# Mutating a minibinder against ribosomal RNA large subunit methyltransferase H

The target was ribosomal RNA large subunit methyltransferase H from Bacteroidota.

Target sequence: MKIHFWSVGKKHESYVNAGIEDFTGRITKYFPVQWTIIPVPKNAGMLSEMDLKKKEGETILEWLDSGDYLVALDERGKSISSEGLAKFIQARANESVKKLVFLIGGAYGIDEAVLKRANYTWSLSALTFPHQLVRLILAEQVYRACSIIRNEKYHHS

Starting binder sequence: GNPFLELIEGLSEEELDAVLEAAAEALRIFYGDEISDETIEEIKRALKEGSSEEIEELMERLDKELPDFYRYFYIMMALLVKQQIEERRARQ

The predicted pose of the binder on its target:
Amino acid sequence: MKIHFWSVGKKHESYVNAGIEDFTGRITKYFPVQWTIIPVPKNAGMLSEMDLKKKEGETILEWLDSGDYLVALDERGKSISSEGLAKFIQARANESVKKLVFLIGGAYGIDEAVLKRANYTWSLSALTFPHQLVRLILAEQVYRACSIIRNEKYHHS
Amino acid sequence: GNPFLELIEGLSEEELDAVLEAAAEALRIFYGDEISDETIEEIKRALKEGSSEEIEELMERLDKELPDFYRYFYIMMALLVKQQIEERRARQ
């Protein structure tokens, strides 16, 4: 199983990049992992919120294979504990999922068509965080889950 | 000067409260049970009311207790302050 982190927006900002790469590098000891930055549409500033979300969603749906397991990060989703996320990731690995995709949406969130396609919708918080901060938190939380799967020292409960 | 005080220098009280509530939530997610609610309230109080020296002492203590606390808390604060300023400009 390969873990994919997808984020709509700009490249990682320099001051968070080292932290994101550090946790991503740690995950590779457990699963192959890859970041993909999905560019915003041309002339995004001229599009309505709804039209921008729809265009972003069309790109995401085109990039997904039918067998991909999609986790959409959206505040309307469910919260999950670190132990819960560990069991969740292990279950997908046991099911022989080829690509486990964690998706961070663009400026206005994730389009409804993408949420309908998602196999799971995960809420990090009721609060809205900057997208660069969500990337850092996501990488850390997935690494923490991996350390729990292998019963390693990183996680303390 | 103190890097955390420099980050928050241009914020209104309301903006600072919003940043600190978001930072508290990010810390709870990032550190889980390793950071107590009491510690989070201590951080908020220090940034709202503390001297540069009090903030430095707190950050040094927490960096010893929590993995990479100073680095990641600074990144959290910088991103959250930037978001507040961008939201302010969008309203104007």

Nothing here was measured: the structures and effects on binding come from a structure prediction model and are, presumably, reasonable guesses.

## The two binder helices facing the target

The first candidate put tyrosine in place of the binder's Phe30 and glutamine in place of its Leu80. Computed binding went down sharply, so the starting design remained the parent sequence. Phe30, on helix 2, had rested against the target's Phe23, Leu136 and Glu140, while Leu80, on helix 5, had touched the target's Pro130 and Leu133. The mutant could not be placed reliably on the target. Both mutations added polar groups at largely hydrophobic contacts, a plausible cause, but their effects could not be separated.

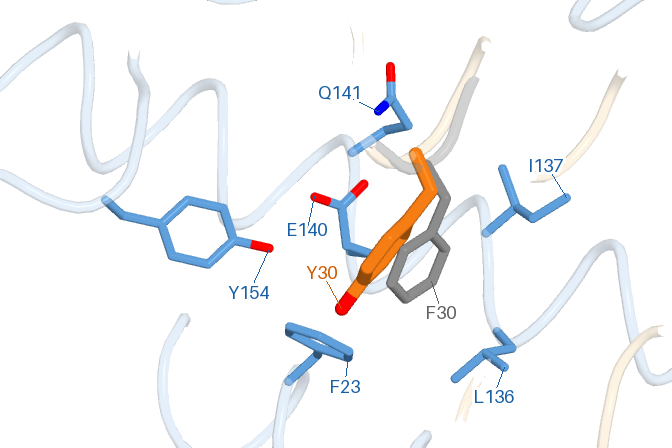
Tyrosine in place of binder Phe30, overlaid on the parent's pose, with the old side chain gray, the new one orange and target residues including Phe23, Leu136 and Glu140 blue. Dashes in these pictures mark polar contacts in a single prediction; the description keeps to bonds found in a majority of the models.

Lysine in place of Ala22, on binder helix 2, gave a predicted gain and became part of the parent sequence. Alanine had only grazed the target's Leu127 and Phe129. Lysine lay against both and hydrogen-bonded to the backbone of the target's Thr128, and the binder's Gln83 gained a bond to that backbone too. Lysine probably suited this spot because its carbon chain can cover hydrophobic surface while its amine reaches a backbone carbonyl.

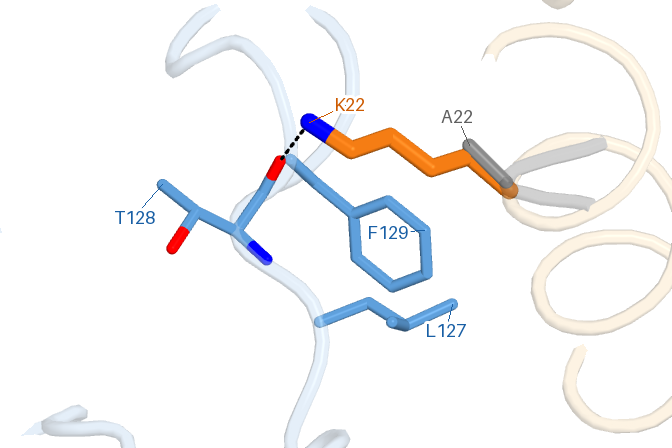
Lysine in place of binder Ala22, with the target's Leu127, Thr128 and Phe129.

With lysine in place of Ile29 and phenylalanine in place of Leu79, the binder was far less likely to bind, by the model, and neither mutation was kept. Ile29 had contacted the target's Phe129 and Gln141, and Leu79 had nestled among the target's Tyr15, Pro130, Gln132 and Leu133. No trustworthy arrangement of the new complex emerged. A buried charge at 29 or an oversized ring at 79 could each have been responsible.

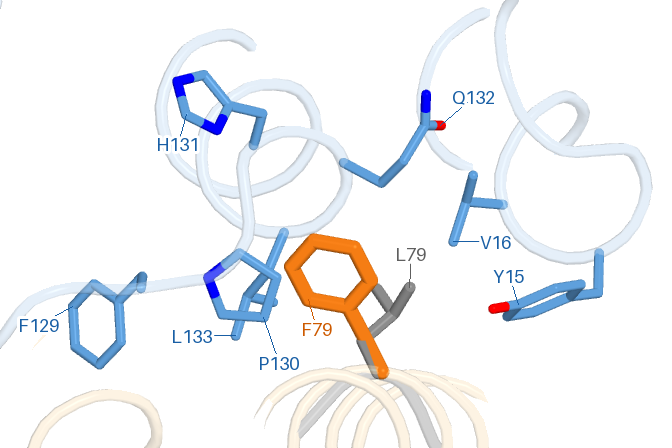
Phenylalanine in place of binder Leu79, overlaid on the parent's pose near the target's Tyr15, Pro130, Gln132 and Leu133.

Arginine in place of the binder's Phe30 was expected to reduce affinity greatly and was discarded. Again the model could not settle on how the two proteins met. Phenylalanine had offered a flat, nonpolar face to the target's Phe23 and Leu136, and a charged side chain that is costly to strip of water was probably a poor substitute, even with the target's Glu140 nearby.

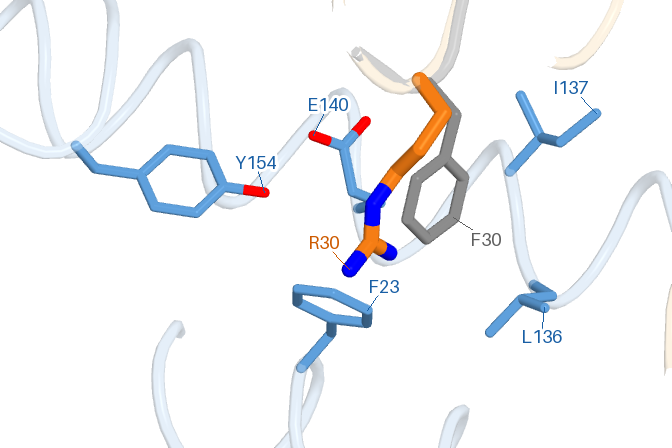
Arginine in place of binder Phe30, superimposed on the parent's pose beside the target's Phe23, Leu136 and Glu140.

The next candidate combined serine in place of Asp68, in a binder loop, with lysine in place of Ala78, on helix 5. The pair was predicted to boost binding, and both joined Lys22 in the parent sequence. Asp68 had made no consistent contact, and serine merely brushed the target's Ser157. Lys78 lay against the target's Tyr15, which alanine had hardly reached. A long side chain covering an aromatic ring was the more visible change, but neither mutation was tested alone, so neither can take the credit.

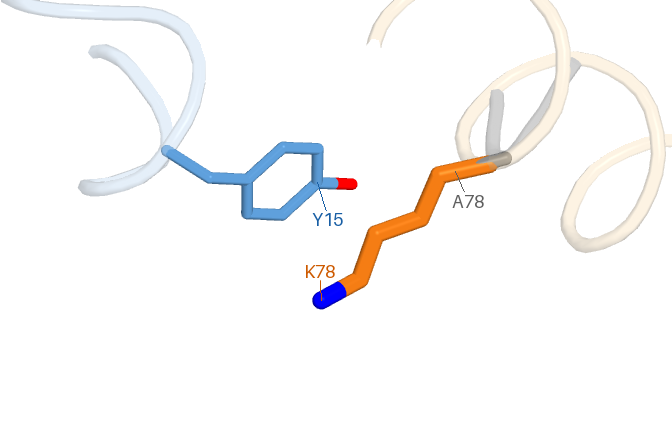
Lysine in place of binder Ala78, beside the target's Tyr15.

## Around the target's Phe129 and Pro130

Methionine in place of Ala26, on binder helix 2, brought a predicted loss, and alanine stayed. Alanine had sat against the target's Phe129; methionine kept that contact and reached on to the target's Leu133 and Ile137. Other binder residues changed partners, however: Ile29 lost the target's Phe129, Phe30 traded the target's Leu136 for Ile137, and Ile75 left the target's Val16. The larger side chain seemed to make its contacts at the expense of the surrounding fit.

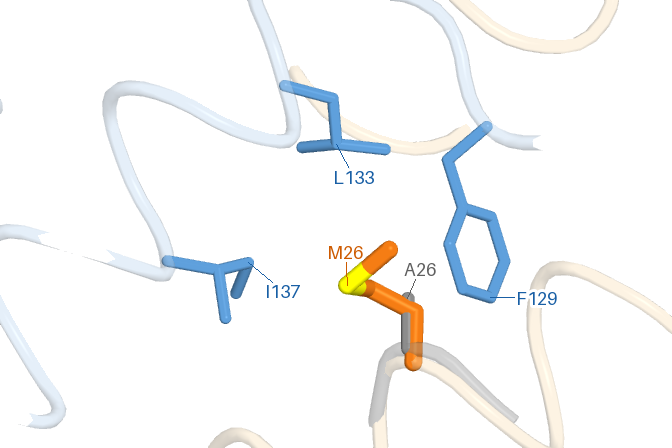
Methionine in place of binder Ala26, with the target's Phe129, Leu133 and Ile137.

Serine in place of Ile29 and glutamine in place of Tyr31, both on binder helix 2, sent computed binding far down and were dropped. Serine preserved the backbone hydrogen bond to the target's Gln141 but lost isoleucine's packing against that residue and Phe129. Gln31 made a backbone bond to the target's Arg144, while tyrosine's contact with the target's His156 disappeared. New contacts elsewhere, including a salt bridge from binder Arg71 to target Asp22, did not compensate. Lost packing at either mutated position was a likely cause.

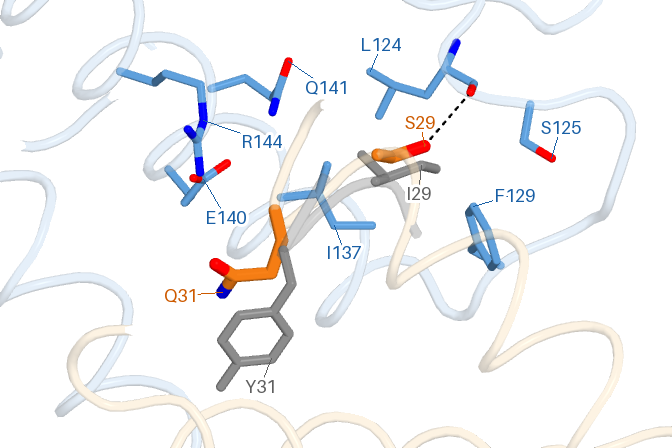
Serine in place of binder Ile29 and glutamine in place of Tyr31, with target residues including Phe129, Gln141 and Arg144.

A binder with glycine in place of Glu25 and valine in place of Leu79 was less likely to bind, by the model, so the parent sequence stood. Glu25 had hydrogen-bonded to the target's Ser125 and lain along its Leu127 and Phe129; glycine scarcely reached that loop. Valine held the target's Tyr15 and Pro130 but fell short of its Val16, Gln132 and Leu133. Binder Gln83 also lost its bond to the target's Thr128. Both replacements are smaller and less favorable in a helix, and either could have contributed.

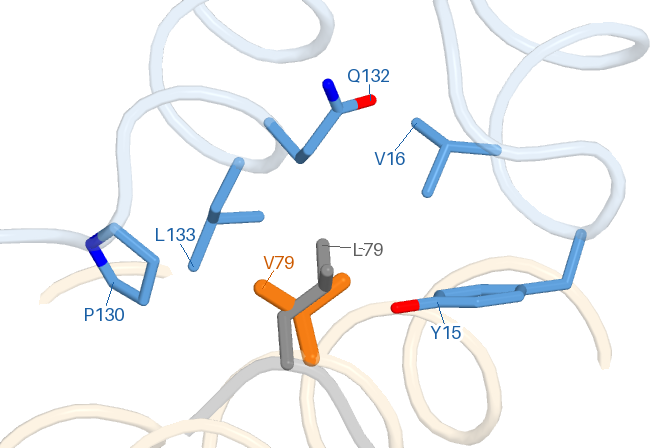
Valine in place of binder Leu79, among the target's Tyr15, Val16, Pro130, Gln132 and Leu133.

Valine in place of the binder's Leu80 left computed binding about the same and was not adopted. The shorter side chain still touched the target's Pro130 but no longer its Leu133, and binder Lys22 came away from the target's Phe129. Those particular contacts appeared dispensable, at least with a hydrophobic residue still at position 80.

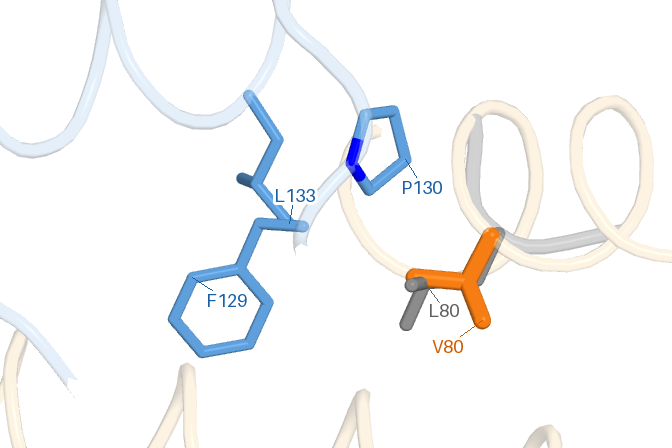
Valine in place of binder Leu80, near the target's Phe129, Pro130 and Leu133.

## Polar contacts with the target's loops

Histidine in place of Lys82, on binder helix 5, made no appreciable difference to predicted affinity, and the parent sequence kept lysine. Lys82 had formed a salt bridge with the target's Glu13, whereas histidine found no lasting partner. The bridge was apparently worth little, as is common when water competes for both charges.

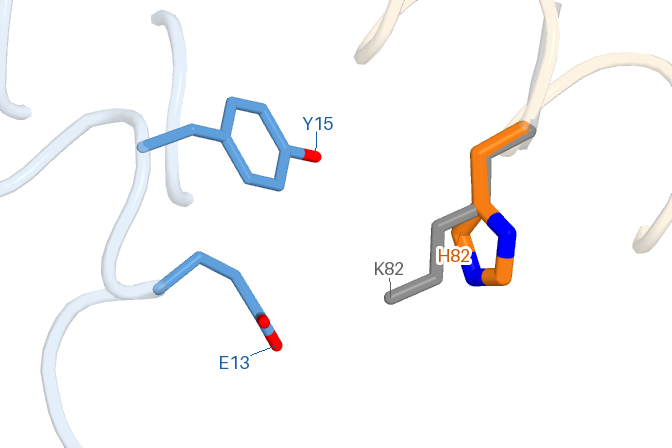
Histidine in place of binder Lys82, with the target's Glu13 and Tyr15.

Isoleucine in place of the binder's Glu25, together with threonine in place of its Ser68, was predicted to diminish binding and was set aside. Isoleucine still covered the target's Leu127 and Phe129 but gave up both the hydrogen bond and the packing with its Ser125. Threonine lost serine's faint touch on the target's Ser157. A side chain branching close to the backbone may have sat poorly in helix 2, but the contacts did not establish which mutation mattered.

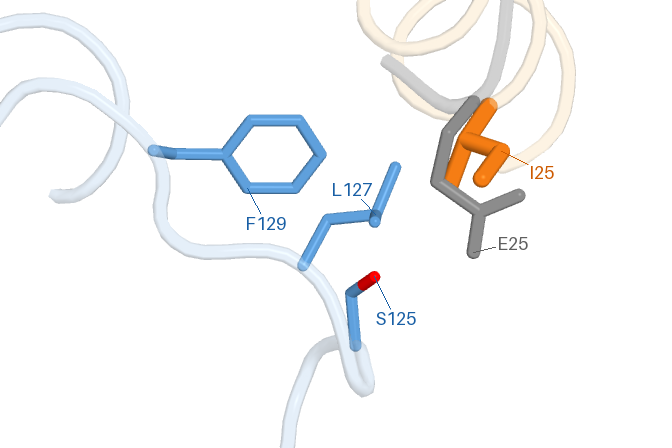
Isoleucine in place of binder Glu25, beside the target's Ser125, Leu127 and Phe129.

## The target's Phe23 patch and Ser125 to Pro130 loop

Tyrosine in place of the binder's Phe30, this time alone, produced a predicted loss and was not retained. In the parent sequence, Phe30 now touched the target's Phe23, Leu136, Glu140 and His156, with backbone hydrogen bonds to its Arg144 and His156. Tyrosine lost Leu136 and both interactions with His156. Since the only addition was a hydroxyl, the site seemed sensitive to extra length or polarity at the tip of the ring.

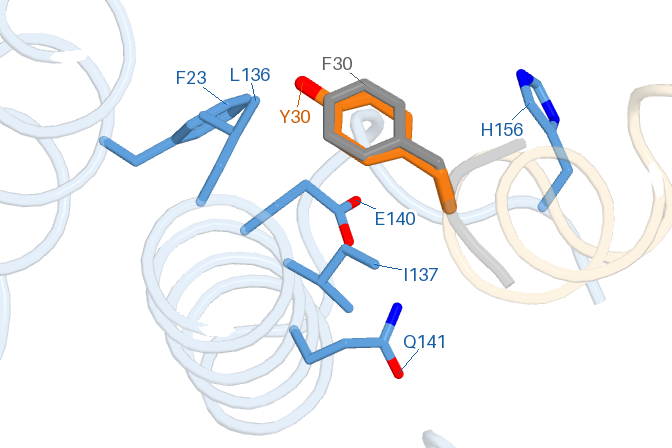
Tyrosine in place of binder Phe30, with target residues including Phe23, Leu136, Glu140 and His156.

With isoleucine in place of the binder's Phe30, computed binding went down, and phenylalanine stayed. Isoleucine kept the contacts with the target's Glu140 and Arg144 and, along with binder Ile29, picked up the target's Ile137. It no longer reached the target's Phe23, Leu136 or His156. Being hydrophobic was evidently not enough; the reach and flat shape of the ring probably counted too.

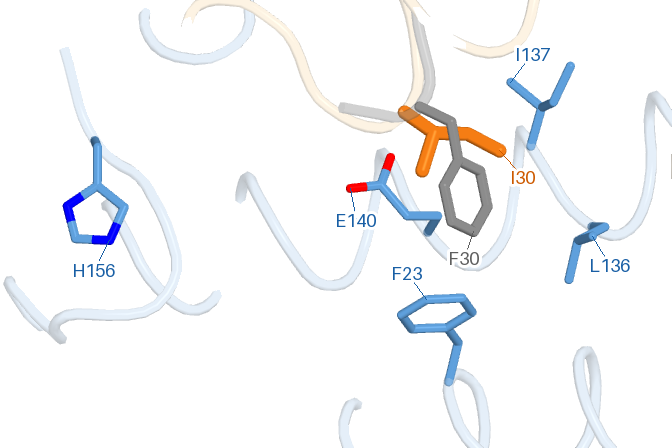
Isoleucine in place of binder Phe30, with the target's Phe23, Leu136, Ile137, Glu140 and His156.

Another candidate carried methionine in place of the binder's Lys22 and lysine in place of its Phe30. It was expected to reduce affinity and was rejected. Methionine touched the target's Phe129 but not its Leu127, and the bonds from binder positions 22 and 83 to the target's Thr128 both vanished. Lys30 formed a salt bridge with the target's Glu140 and a hydrogen bond to its Tyr154, but abandoned its Phe23, Leu136 and His156 and sat near its positively charged Arg144. Binder Tyr72 also lost the target's Phe23. The new interactions, including some elsewhere, apparently could not offset these changes, though each mutation's share was unclear.

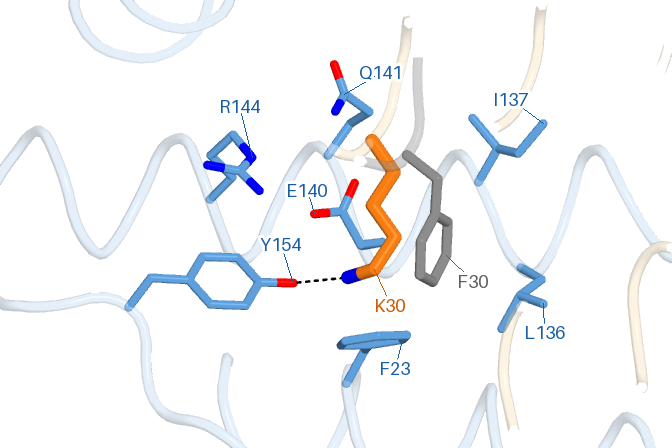
Lysine in place of binder Phe30, with target residues including Phe23, Glu140, Arg144 and Tyr154.

Alanine in place of Glu25 left the binder about as likely to bind, by the model, and the parent sequence was unchanged. Alanine touched only the target's Phe129, giving up its Leu127 and the hydrogen bond to its Ser125. That bond therefore seemed to contribute little. The earlier predicted losses with glycine and isoleucine here more plausibly came from their accompanying mutations, or from their suiting a helix less well than alanine.

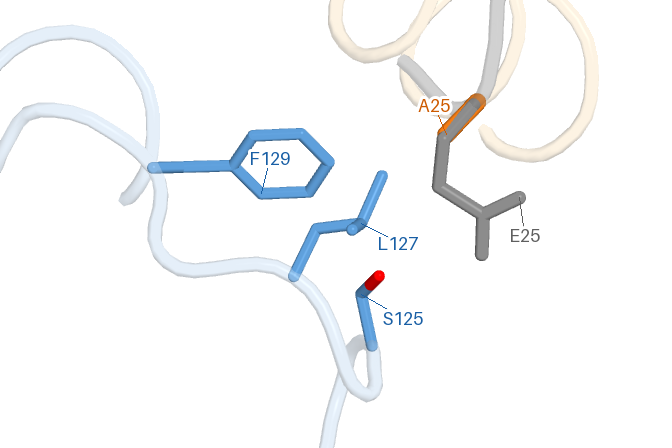
Alanine in place of binder Glu25, near the target's Ser125, Leu127 and Phe129.

Pairing tyrosine in place of the binder's Phe30 with glutamate in place of its Tyr72 led to a large predicted loss, and neither was carried forward. Tyr72, on helix 5, had shared the target's Phe23 and Leu136 with Phe30, but glutamate only skimmed Leu136. Tyr30 held both of those target residues while losing His156, and binder Ile75 parted from the target's Val16. The candidate fared worse than Tyr30 alone, suggesting an added cost for trading a ring for a charge on this hydrophobic patch.

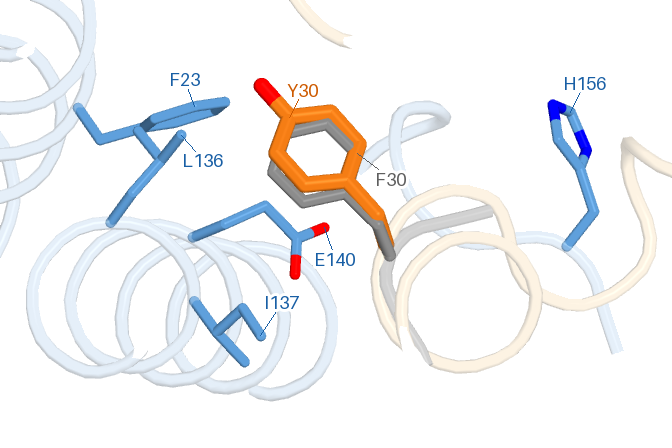
Tyrosine in place of binder Phe30, shown with the target's Phe23, Leu136, Ile137, Glu140 and His156.

Isoleucine in place of Gln83, on binder helix 5, was predicted to diminish binding, so glutamine remained. Both side chains rested on the target's Pro130, but only glutamine could hydrogen-bond to the backbone of the target's Thr128. Losing that bond was the simplest explanation.

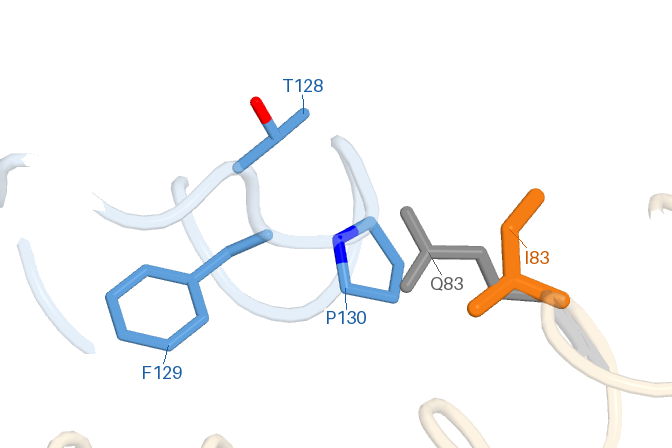
Isoleucine in place of binder Gln83, with the target's Thr128, Phe129 and Pro130.

## The interface as a whole

The best design had lysine in place of Ala22, serine in place of Asp68 and lysine in place of Ala78. By the model, it was far more likely to bind than the starting binder, and its interface was predicted with confidence.

Final binder sequence: GNPFLELIEGLSEEELDAVLEKAAEALRIFYGDEISDETIEEIKRALKEGSSEEIEELMERLDKELPSFYRYFYIMMKLLVKQQIEERRARQ

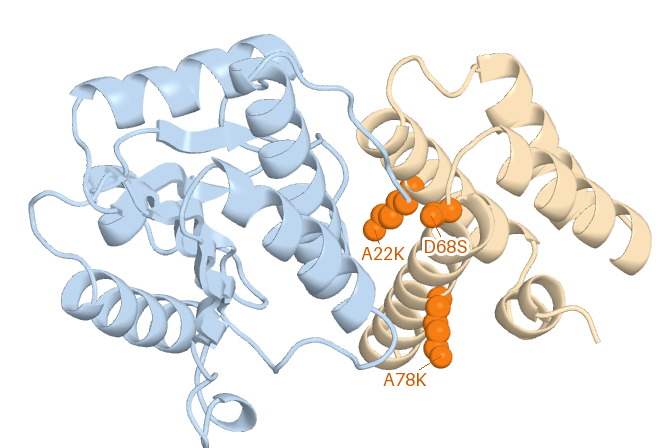
The whole final complex, with the target pale blue, the binder pale orange and side chains that differ from the start as orange spheres.

The predictions favored a hydrophobic core supplied by binder helices 2 and 5. Phe30 and Tyr72 presented aromatic rings to the target's Phe23 and Leu136, and no replacement tried at 30 matched phenylalanine. Against the target's Phe129, the model preferred a small residue at binder position 26. Binder Ile29 and Leu79 also appeared to need their aliphatic side chains, although they were only changed alongside other positions.

Around that core, the predictions favored long side chains with hydrogen-bond donors at binder positions 22 and 83, both reaching the backbone of the target's Thr128. They also favored binder Lys78, lying on the target's Tyr15, in combination with Ser68. The binder tolerated alanine at 25, valine at 80 and histidine at 82, each on its own. By the model, the things to avoid were charged or polar groups in place of the core's side chains, extra bulk at 26, and new contacts gained at the cost of existing packing.